Designing a minibinder against a bacterial gluconolaconase

The target, a bacterial gluconolaconase or possibly one domain of it: MSLFAEGAPLEAPNGVAIDQDGNIVVVNVGDNAVLTYDPAGSVIRTERSVEGGNDGVVVTADGTKYVSSVRHGSVSRIRPGQEAEIIASGIPSAASMCYDSIQHQLVIPLNPNYALAFVRLD

The starting binder, 70 residues long: MKLKSISSSEDGNTKYLTLESDDGIELDVEQRRDGIIIAPSPNQKFNHSELLSLVFKYGVLDILEKYRPN

Computed backbone of the complex, before any changes:
Amino acid sequence: MSLFAEGAPLEAPNGVAIDQDGNIVVVNVGDNAVLTYDPAGSVIRTERSVEGGNDGVVVTADGTKYVSSVRHGSVSRIRPGQEAEIIASGIPSAASMCYDSIQHQLVIPLNPNYALAFVRLD
Amino acid sequence: MKLKSISSSEDGNTKYLTLESDDGIELDVEQRRDGIIIAPSPNQKFNHSELLSLVFKYGVLDILEKYRPN
């Protein structure tokens, strides 16, 4: 396996997801950048979550991105072409996320107590 | 599962519940408008996969509808 991408604008990358078009979405722990790379490794989109310190990212079929800030305990939503907004807060150690397409919710495992957070997506 | 205890935050926006089953499972719940946090009670140990399975087995999310803050 070869290195896909490194260097700016990639700043301490953390979470990775594949978007609806097969592009690669990366979030940074070092800032609030949400970067989309084409399969050839070029940055084709730069977006910003509300808060930095990001860990998890989910992209739903309509291109909406959800980003968890482990530093701030929150989830940002980025609709295509729109500015980010906070949809949930007060979720300590909100890190990796799963998307539950049946219940239309995010499921976020929390440490250290093995808790689960459930965030409904309407 | 049955409600063992319930309380509210001072502003009323958060409910804190403890649910227990007849076979000794005990879960602590923090229910908010923007989401739900479910954890094993302190004397119980479940990993995340086990907890998720219990949440769906006992229909915990459906139970919590009764206690959703307004």
């Amino acid at each position: 396996m070869s290195l896909f991408a490194e260097g700016a604008p990639l700043e301490a990358p953390n979470g990775v997801a594949i978007d609806q078009d097969g592009n690669i979405v990366v979030v940074n722990v070092g800032d609030n950048a949400v970067l989309t790379y084409d399969p050839a490794g070029s940055v084709i989109r730069t977006e910003r979550s509300v808060e930095g310190g990001n860990d998890g990212v989910v992209v739903t079929a309509d291109g909406t991105k959800y980003v968890s800030s482990v530093r701030h305990g929150s989830v940002s939503r980025i609709r295509p072409g729109q500015e980010a907004e906070i949809i949930a807060s007060g979720i300590p150690s909100a890190a990796s996320m799963c998307y539950d397409s049946i219940q239309h919710q995010l499921v976020i495992p929390l440490n250290p107590n093995y808790a689960l957070a459930f965030v409904r997506l309407d | 599962m049955k409600l063992k205890s319930i309380s509210s935050s001072e502003d009323g926006n958060t409910k804190y519940l403890t649910l227990e089953s007849d076979d000794g499972i005990e879960l602590d719940v923090e229910q908010r408008r923007d989401g739900i946090i479910i954890a094993p009670s302190p004397n119980q140990k479940f990993n995340h996969s086990e907890l998720l399975s219990l949440v769906f087995k006992y229909g915990v999310l459906d139970i919590l509808e009764k206690y959703r803050p307004n």

The site centers on the target strand from Tyr114 to Arg120. The binder's fourth strand pairs with it through backbone hydrogen bonds, and two binder helices rest against its side chains. All target residues named below are numbered above 80, so lower numbers belong to the binder. Every structure and effect on binding here is computed from a model's assessment of the interface, not measured.

Binder Ile36 makes a backbone hydrogen bond with target Phe118, and Leu61, in the second helix, leans on the same residue. What do I36A and L61F do together?

Prediction: The candidate is predicted to bind more tightly, and both changes are kept. Ala36 retains the backbone bond and Phe61 meets Phe118. Binder Phe56 reaches target Gln103, while Asp34 trades its bond to the Ser89 backbone for backbone pairing with Arg120. Aromatic packing may help, but neither change can be credited alone.

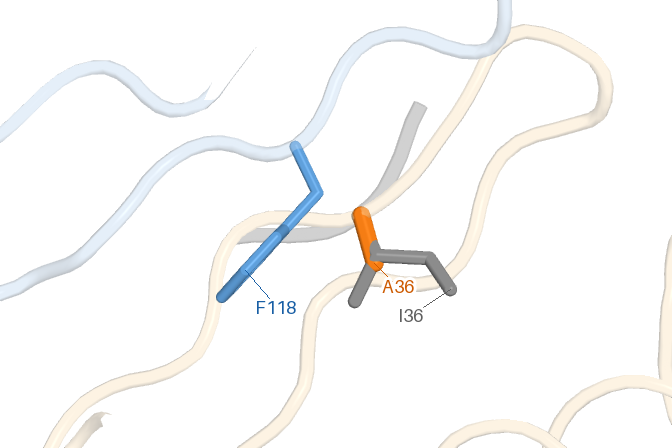
I36A beside target Phe118, with the old side chain gray, the new one orange and the target blue. Only one of the repeated predictions is pictured each time, with dashes for its possible hydrogen bonds; the discussion ignores those that don't recur across predictions.

Ala36 holds target Phe118 through its backbone, while binder loop residue Phe46 grazes Tyr114. How do A36F and F46I fare?

Prediction: Computed binding is about the same, and neither is kept. Phe36 adds side-chain contact with Phe118 and Asn47 meets Tyr114, but Phe56 leaves Gln103, so gains and losses may cancel.

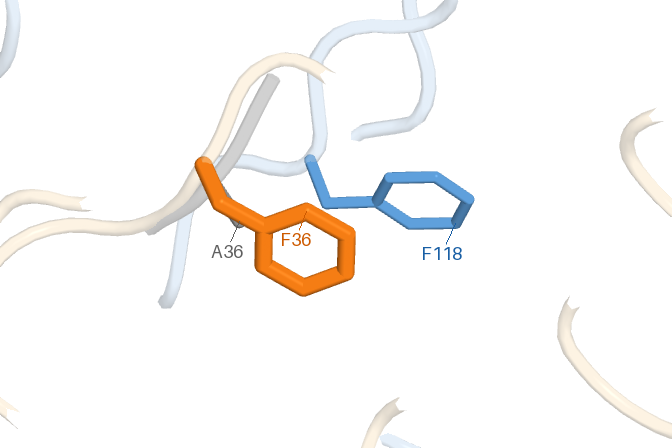
A36F beside target Phe118.

Binder loop residue Asp34 touches target Ala88 and pairs with the Arg120 backbone. What follows from D34Y?

Prediction: The change is computed to be favorable and is carried forward. Tyr34 keeps those contacts, spreads over Ser89, Ile91 and Val119, and hydrogen-bonds to the Ser89 backbone. Ile37 also reaches Ile91. Covering this partly nonpolar patch seems to outweigh losing a salt bridge between binder Glu65 and target Arg120.

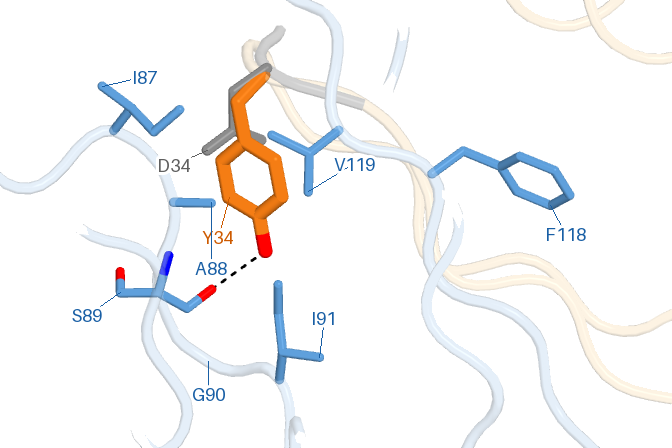
D34Y with target Ala88, Ser89, Ile91 and Val119.

Ala39, on the binder's pairing strand, sits against target Ala115. What does A39E do?

Prediction: This candidate is predicted to bind more weakly, so alanine stays. Glu39 still touches Ala115, and contacts even appear elsewhere, leaving the loss unexplained. One possibility is the cost of stripping water from a charge beside a nonpolar residue.

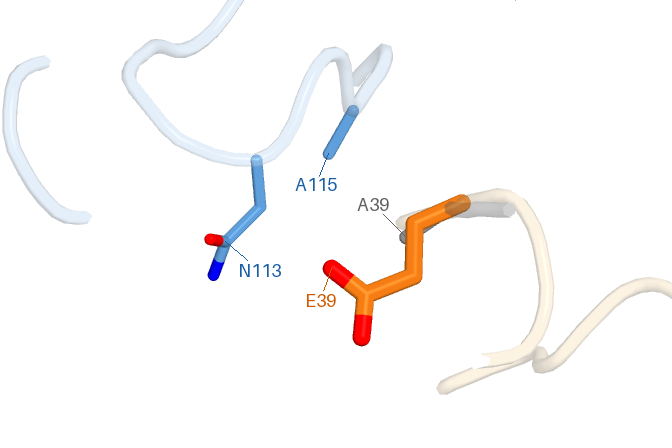
A39E near target Asn113 and Ala115.

Tyr34 covers the target patch around Ile91, and Ala36 pairs with Phe118. What happens with Y34D and A36S?

Prediction: The pair is computed to be strongly unfavorable and is dropped. No reliable bound arrangement emerges, so contacts cannot explain why. Earlier designs accommodate Asp34, which casts suspicion on the serine or the combination.

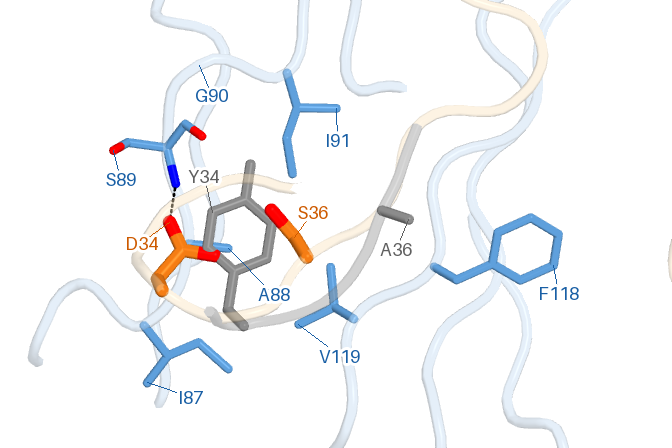
Y34D and A36S with target Ala88, Ser89, Ile91, Phe118 and Val119.

His48, in the binder's first helix, nestles against target Pro109, Tyr114 and Leu116 and hydrogen-bonds to the backbones of Leu110 and Ala115. How does H48F compare?

Prediction: It is predicted to bind more weakly, and histidine remains. Phe48 touches all those residues plus Asn111, but forms neither hydrogen bond. The pocket probably needs a ring that can also satisfy its polar backbone groups.

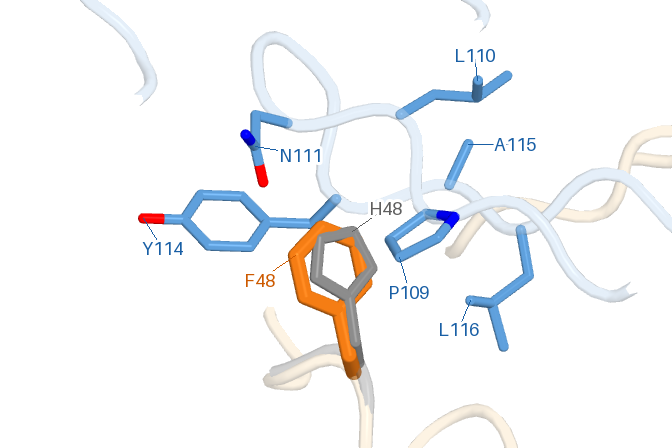
H48F among target Pro109, Leu110, Asn111, Tyr114, Ala115 and Leu116.

Binder Phe46 only brushes target Tyr114. What does F46I do alone?

Prediction: Modelled binding hardly moves, so Phe46 stays. Isoleucine is just as peripheral, and a new contact between Asn47 and Tyr114 brings no evident benefit.

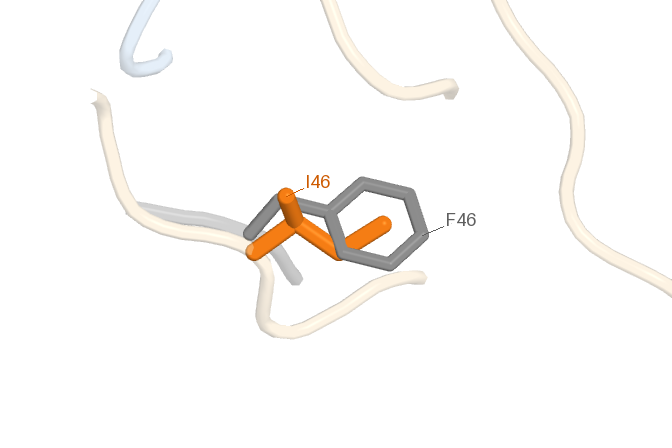
F46I, with no target residue close enough to draw.

Ile37, on the pairing strand, lies against target Ile91 and Ala117. What is the effect of I37A?

Prediction: The candidate is predicted to bind far more weakly and is set aside. Ala37 only skims Leu116 and Ala117. Removing the branched side chain probably leaves a hydrophobic gap beside the paired strands.

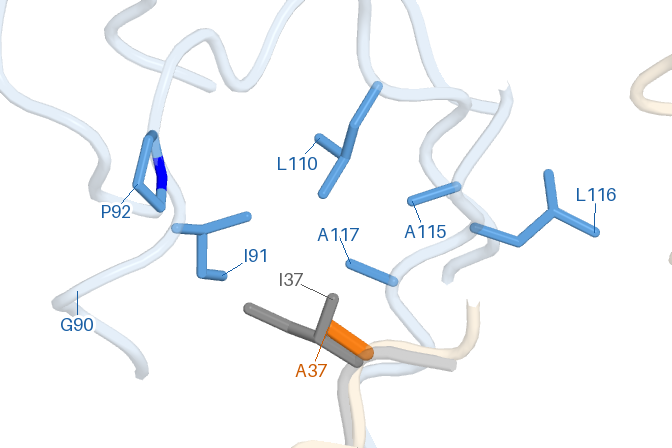
I37A with target Ile91, Leu116 and Ala117.

Binder Ala36 meets target Phe118 backbone to backbone. What if A36D puts a charge there?

Prediction: The change is computed to be roughly neutral and is not kept. The backbone bond survives, and Glu65 regains its salt bridge with Arg120. This position seems tolerant because its main contact needs no particular side chain, although serine in combination remains a caveat.

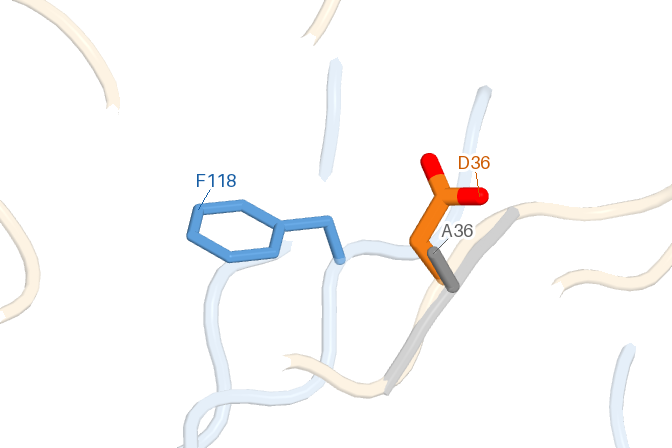
A36D beside target Phe118.

Gly35, at the start of the pairing strand, has only glancing contact with target Phe118 and Arg120. What does G35L bring?

Prediction: The candidate is predicted to bind more tightly and becomes the best design so far. Leu35 settles against Ile91 and the Glu65 salt bridge returns, while Tyr34 gives up Ala88, Ile91 and its bond to Ser89. Leucine appears to take over the nonpolar patch, and may also steady the strand.

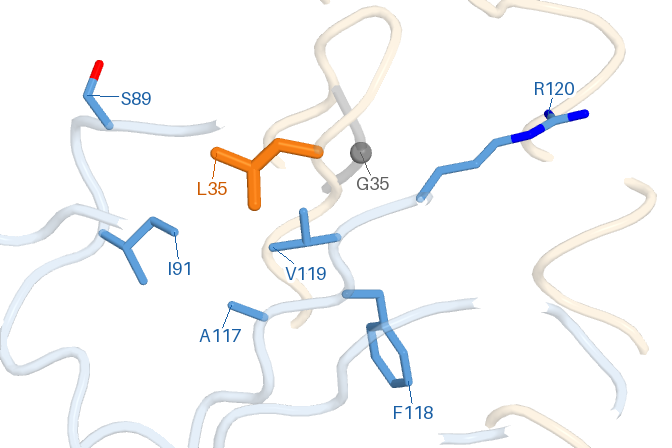
G35L with target Ile91, Phe118 and Arg120.

Binder Tyr34 now pairs with the backbone of target Arg120. How does Y34D fare in this setting?

Prediction: Expected binding is essentially unchanged, and tyrosine stays. Asp34 makes the same backbone bond. With Leu35 covering Ile91, the ring's earlier advantage has apparently faded.

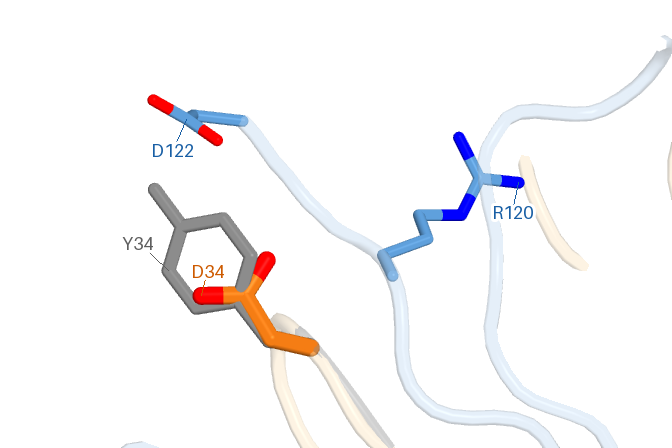
Y34D near target Arg120 and Asp122.

Binder loop residue Lys45 has no lasting contact with the target. What comes of K45Q?

Prediction: It is computed to make little difference and is not adopted. Gln45 also stays clear, so the charge here probably matters little.

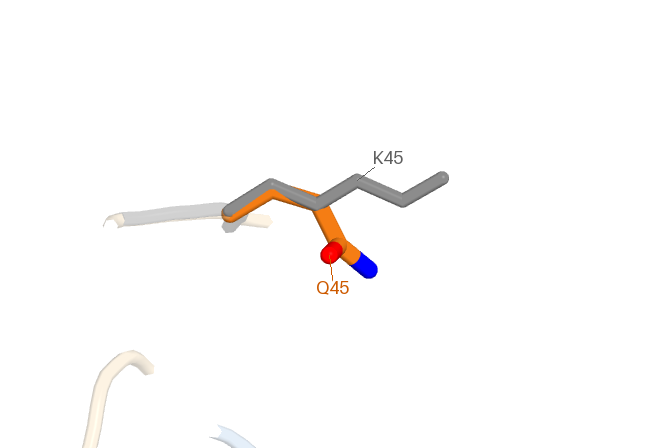
K45Q, with no target residue within drawing range.

Lys66, in the binder's second helix, has no steady target partner. What does reversing its charge with K66E do?

Prediction: Modelled binding holds level, and lysine remains. Glu66 finds no partner either, which likely explains the indifference.

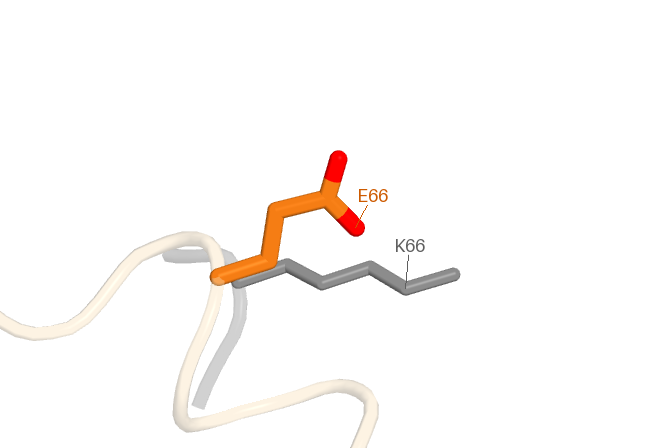
K66E, with no target residue near enough to show.

In that helix, Glu65 forms a salt bridge with target Arg120, while Arg68 rests against Arg120 despite their like charges. What is the net effect of E65Q and R68S?

Prediction: Together they are computed to be unfavorable and are discarded. Neither new residue keeps hold of the target. Losing the bridge and the packing may outweigh any relief from repulsion, though the two changes cannot be separated.

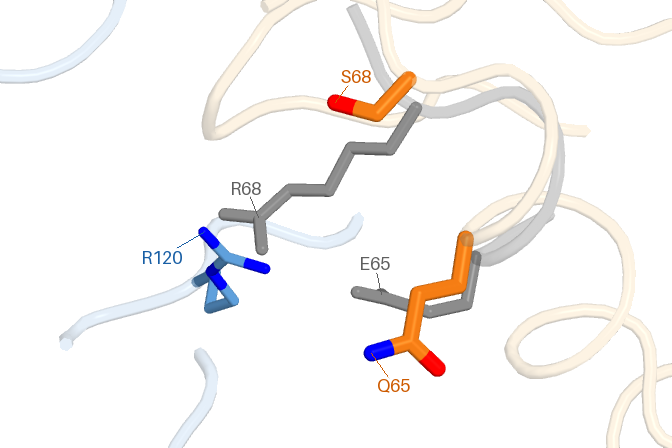
E65Q and R68S beside target Arg120.

Tyr34 pairs with the target's Arg120 backbone, and binder strand residue Pro40 lightly touches Asn113 and Tyr114. What about Y34I with P40F?

Prediction: This candidate is predicted to bind much more weakly and is dropped. Its placement on the target is uncertain. Since position 34 now accepts aspartate, replacing the shape-setting proline is a plausible but unproven cause.

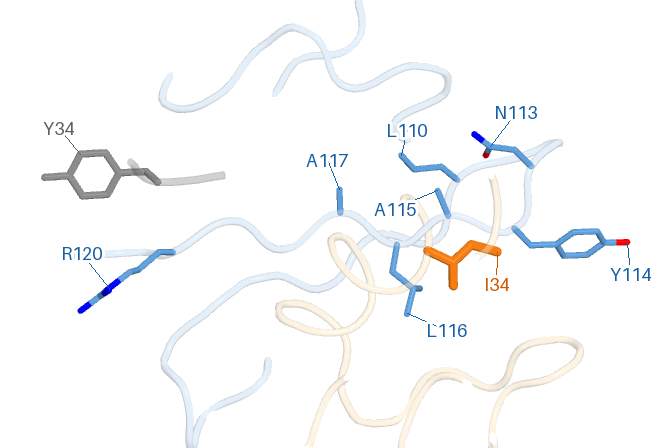
Y34I laid onto the earlier design's pose, with target Leu110, Asn113 through Ala117, and Arg120.

Binder Phe46 sits at the fringe of target Tyr114. What does F46R do?

Prediction: Computed binding is again similar, and the change is left out. Arginine also just grazes Tyr114, suggesting that this position contributes little whether aromatic, aliphatic or charged.

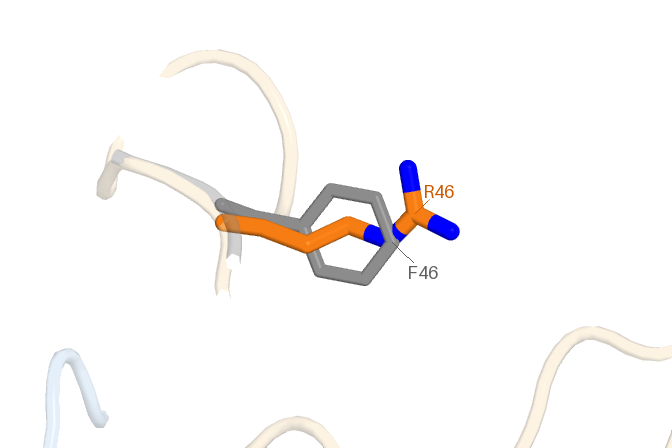
F46R, with no target residue close enough to appear.

Binder Phe61 rests on target Phe118. How does F61H compare?

Prediction: The swap is computed to be about neutral, so Phe61 stays. His61 keeps the Phe118 contact and hydrogen-bonds to Gln105, while binder Val55 also reaches Phe118. These additions may offset the smaller, less hydrophobic ring.

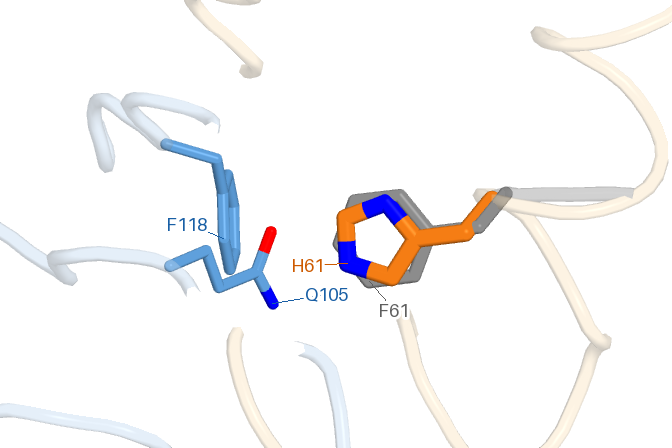
F61H with target Gln105 and Phe118.

Binder Ile38 pairs with the backbone of target Leu116 and presses against Phe118, while Pro40 skirts Asn113 and Tyr114. What do I38W and P40V do?

Prediction: They are computed to be highly unfavorable and are not kept. No dependable complex is available to inspect. Tryptophan may crowd the strand pairing, or losing proline may matter, since both candidates that replace it fare badly.

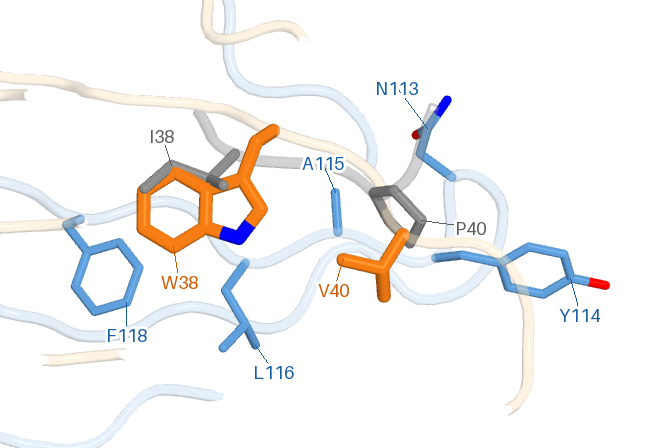
I38W and P40V with target Asn113, Tyr114, Ala115, Leu116 and Phe118.

Tyr34 bonds to the target's Arg120 backbone, and Lys45 has no stable contact. What happens when Y34D and K45Q are combined?

Prediction: Expected binding stays about the same, as with each alone, and neither is adopted. Asp34 preserves the backbone bond and Gln45 remains free.

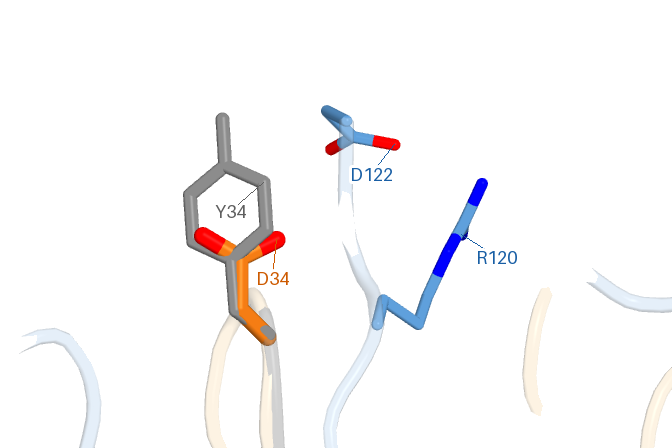
Y34D beside target Arg120 and Asp122.

The best design overall carries D34Y, G35L, I36A and L61F. It is predicted to bind far more tightly than the start, with a confidently modelled interface.

Its sequence: MKLKSISSSEDGNTKYLTLESDDGIELDVEQRRYLAIIAPSPNQKFNHSELLSLVFKYGVFDILEKYRPN

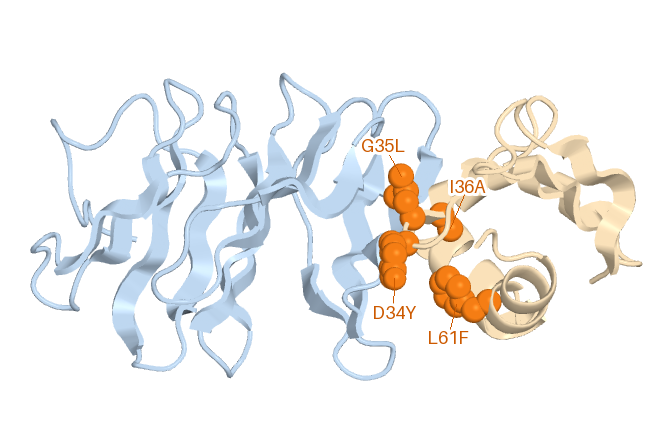
The whole final complex, with the target pale blue, the binder pale orange and side chains that differ from the start as orange spheres.

The predictions favor a binder whose backbone at positions 34, 36 and 38 pairs with target Arg120, Phe118 and Leu116. Along that strand they favor nonpolar side chains: leucine at 35 over Ile91, isoleucine at 37 against Ala117, isoleucine at 38 against Phe118, and alanine at 39 beside Ala115. From the helices, they favor a hydrogen-bonding histidine at 48, a ring at 61 against Phe118, and Glu65 with Arg68 beside Arg120. Binder Arg32, Leu51, Leu52 and Phe56 also make contacts, but their alternatives are untested.

Positions 45, 46 and 66 tolerate the changes tried, as does 34 with aspartate once Leu35 is present. The predictions argue against shrinking Ile37, placing glutamate at 39, removing the hydrogen bonds of His48 or stripping both helix contacts from Arg120. They also disfavor Y34D with A36S, Y34I with P40F, and I38W with P40V, without isolating either member of those pairs.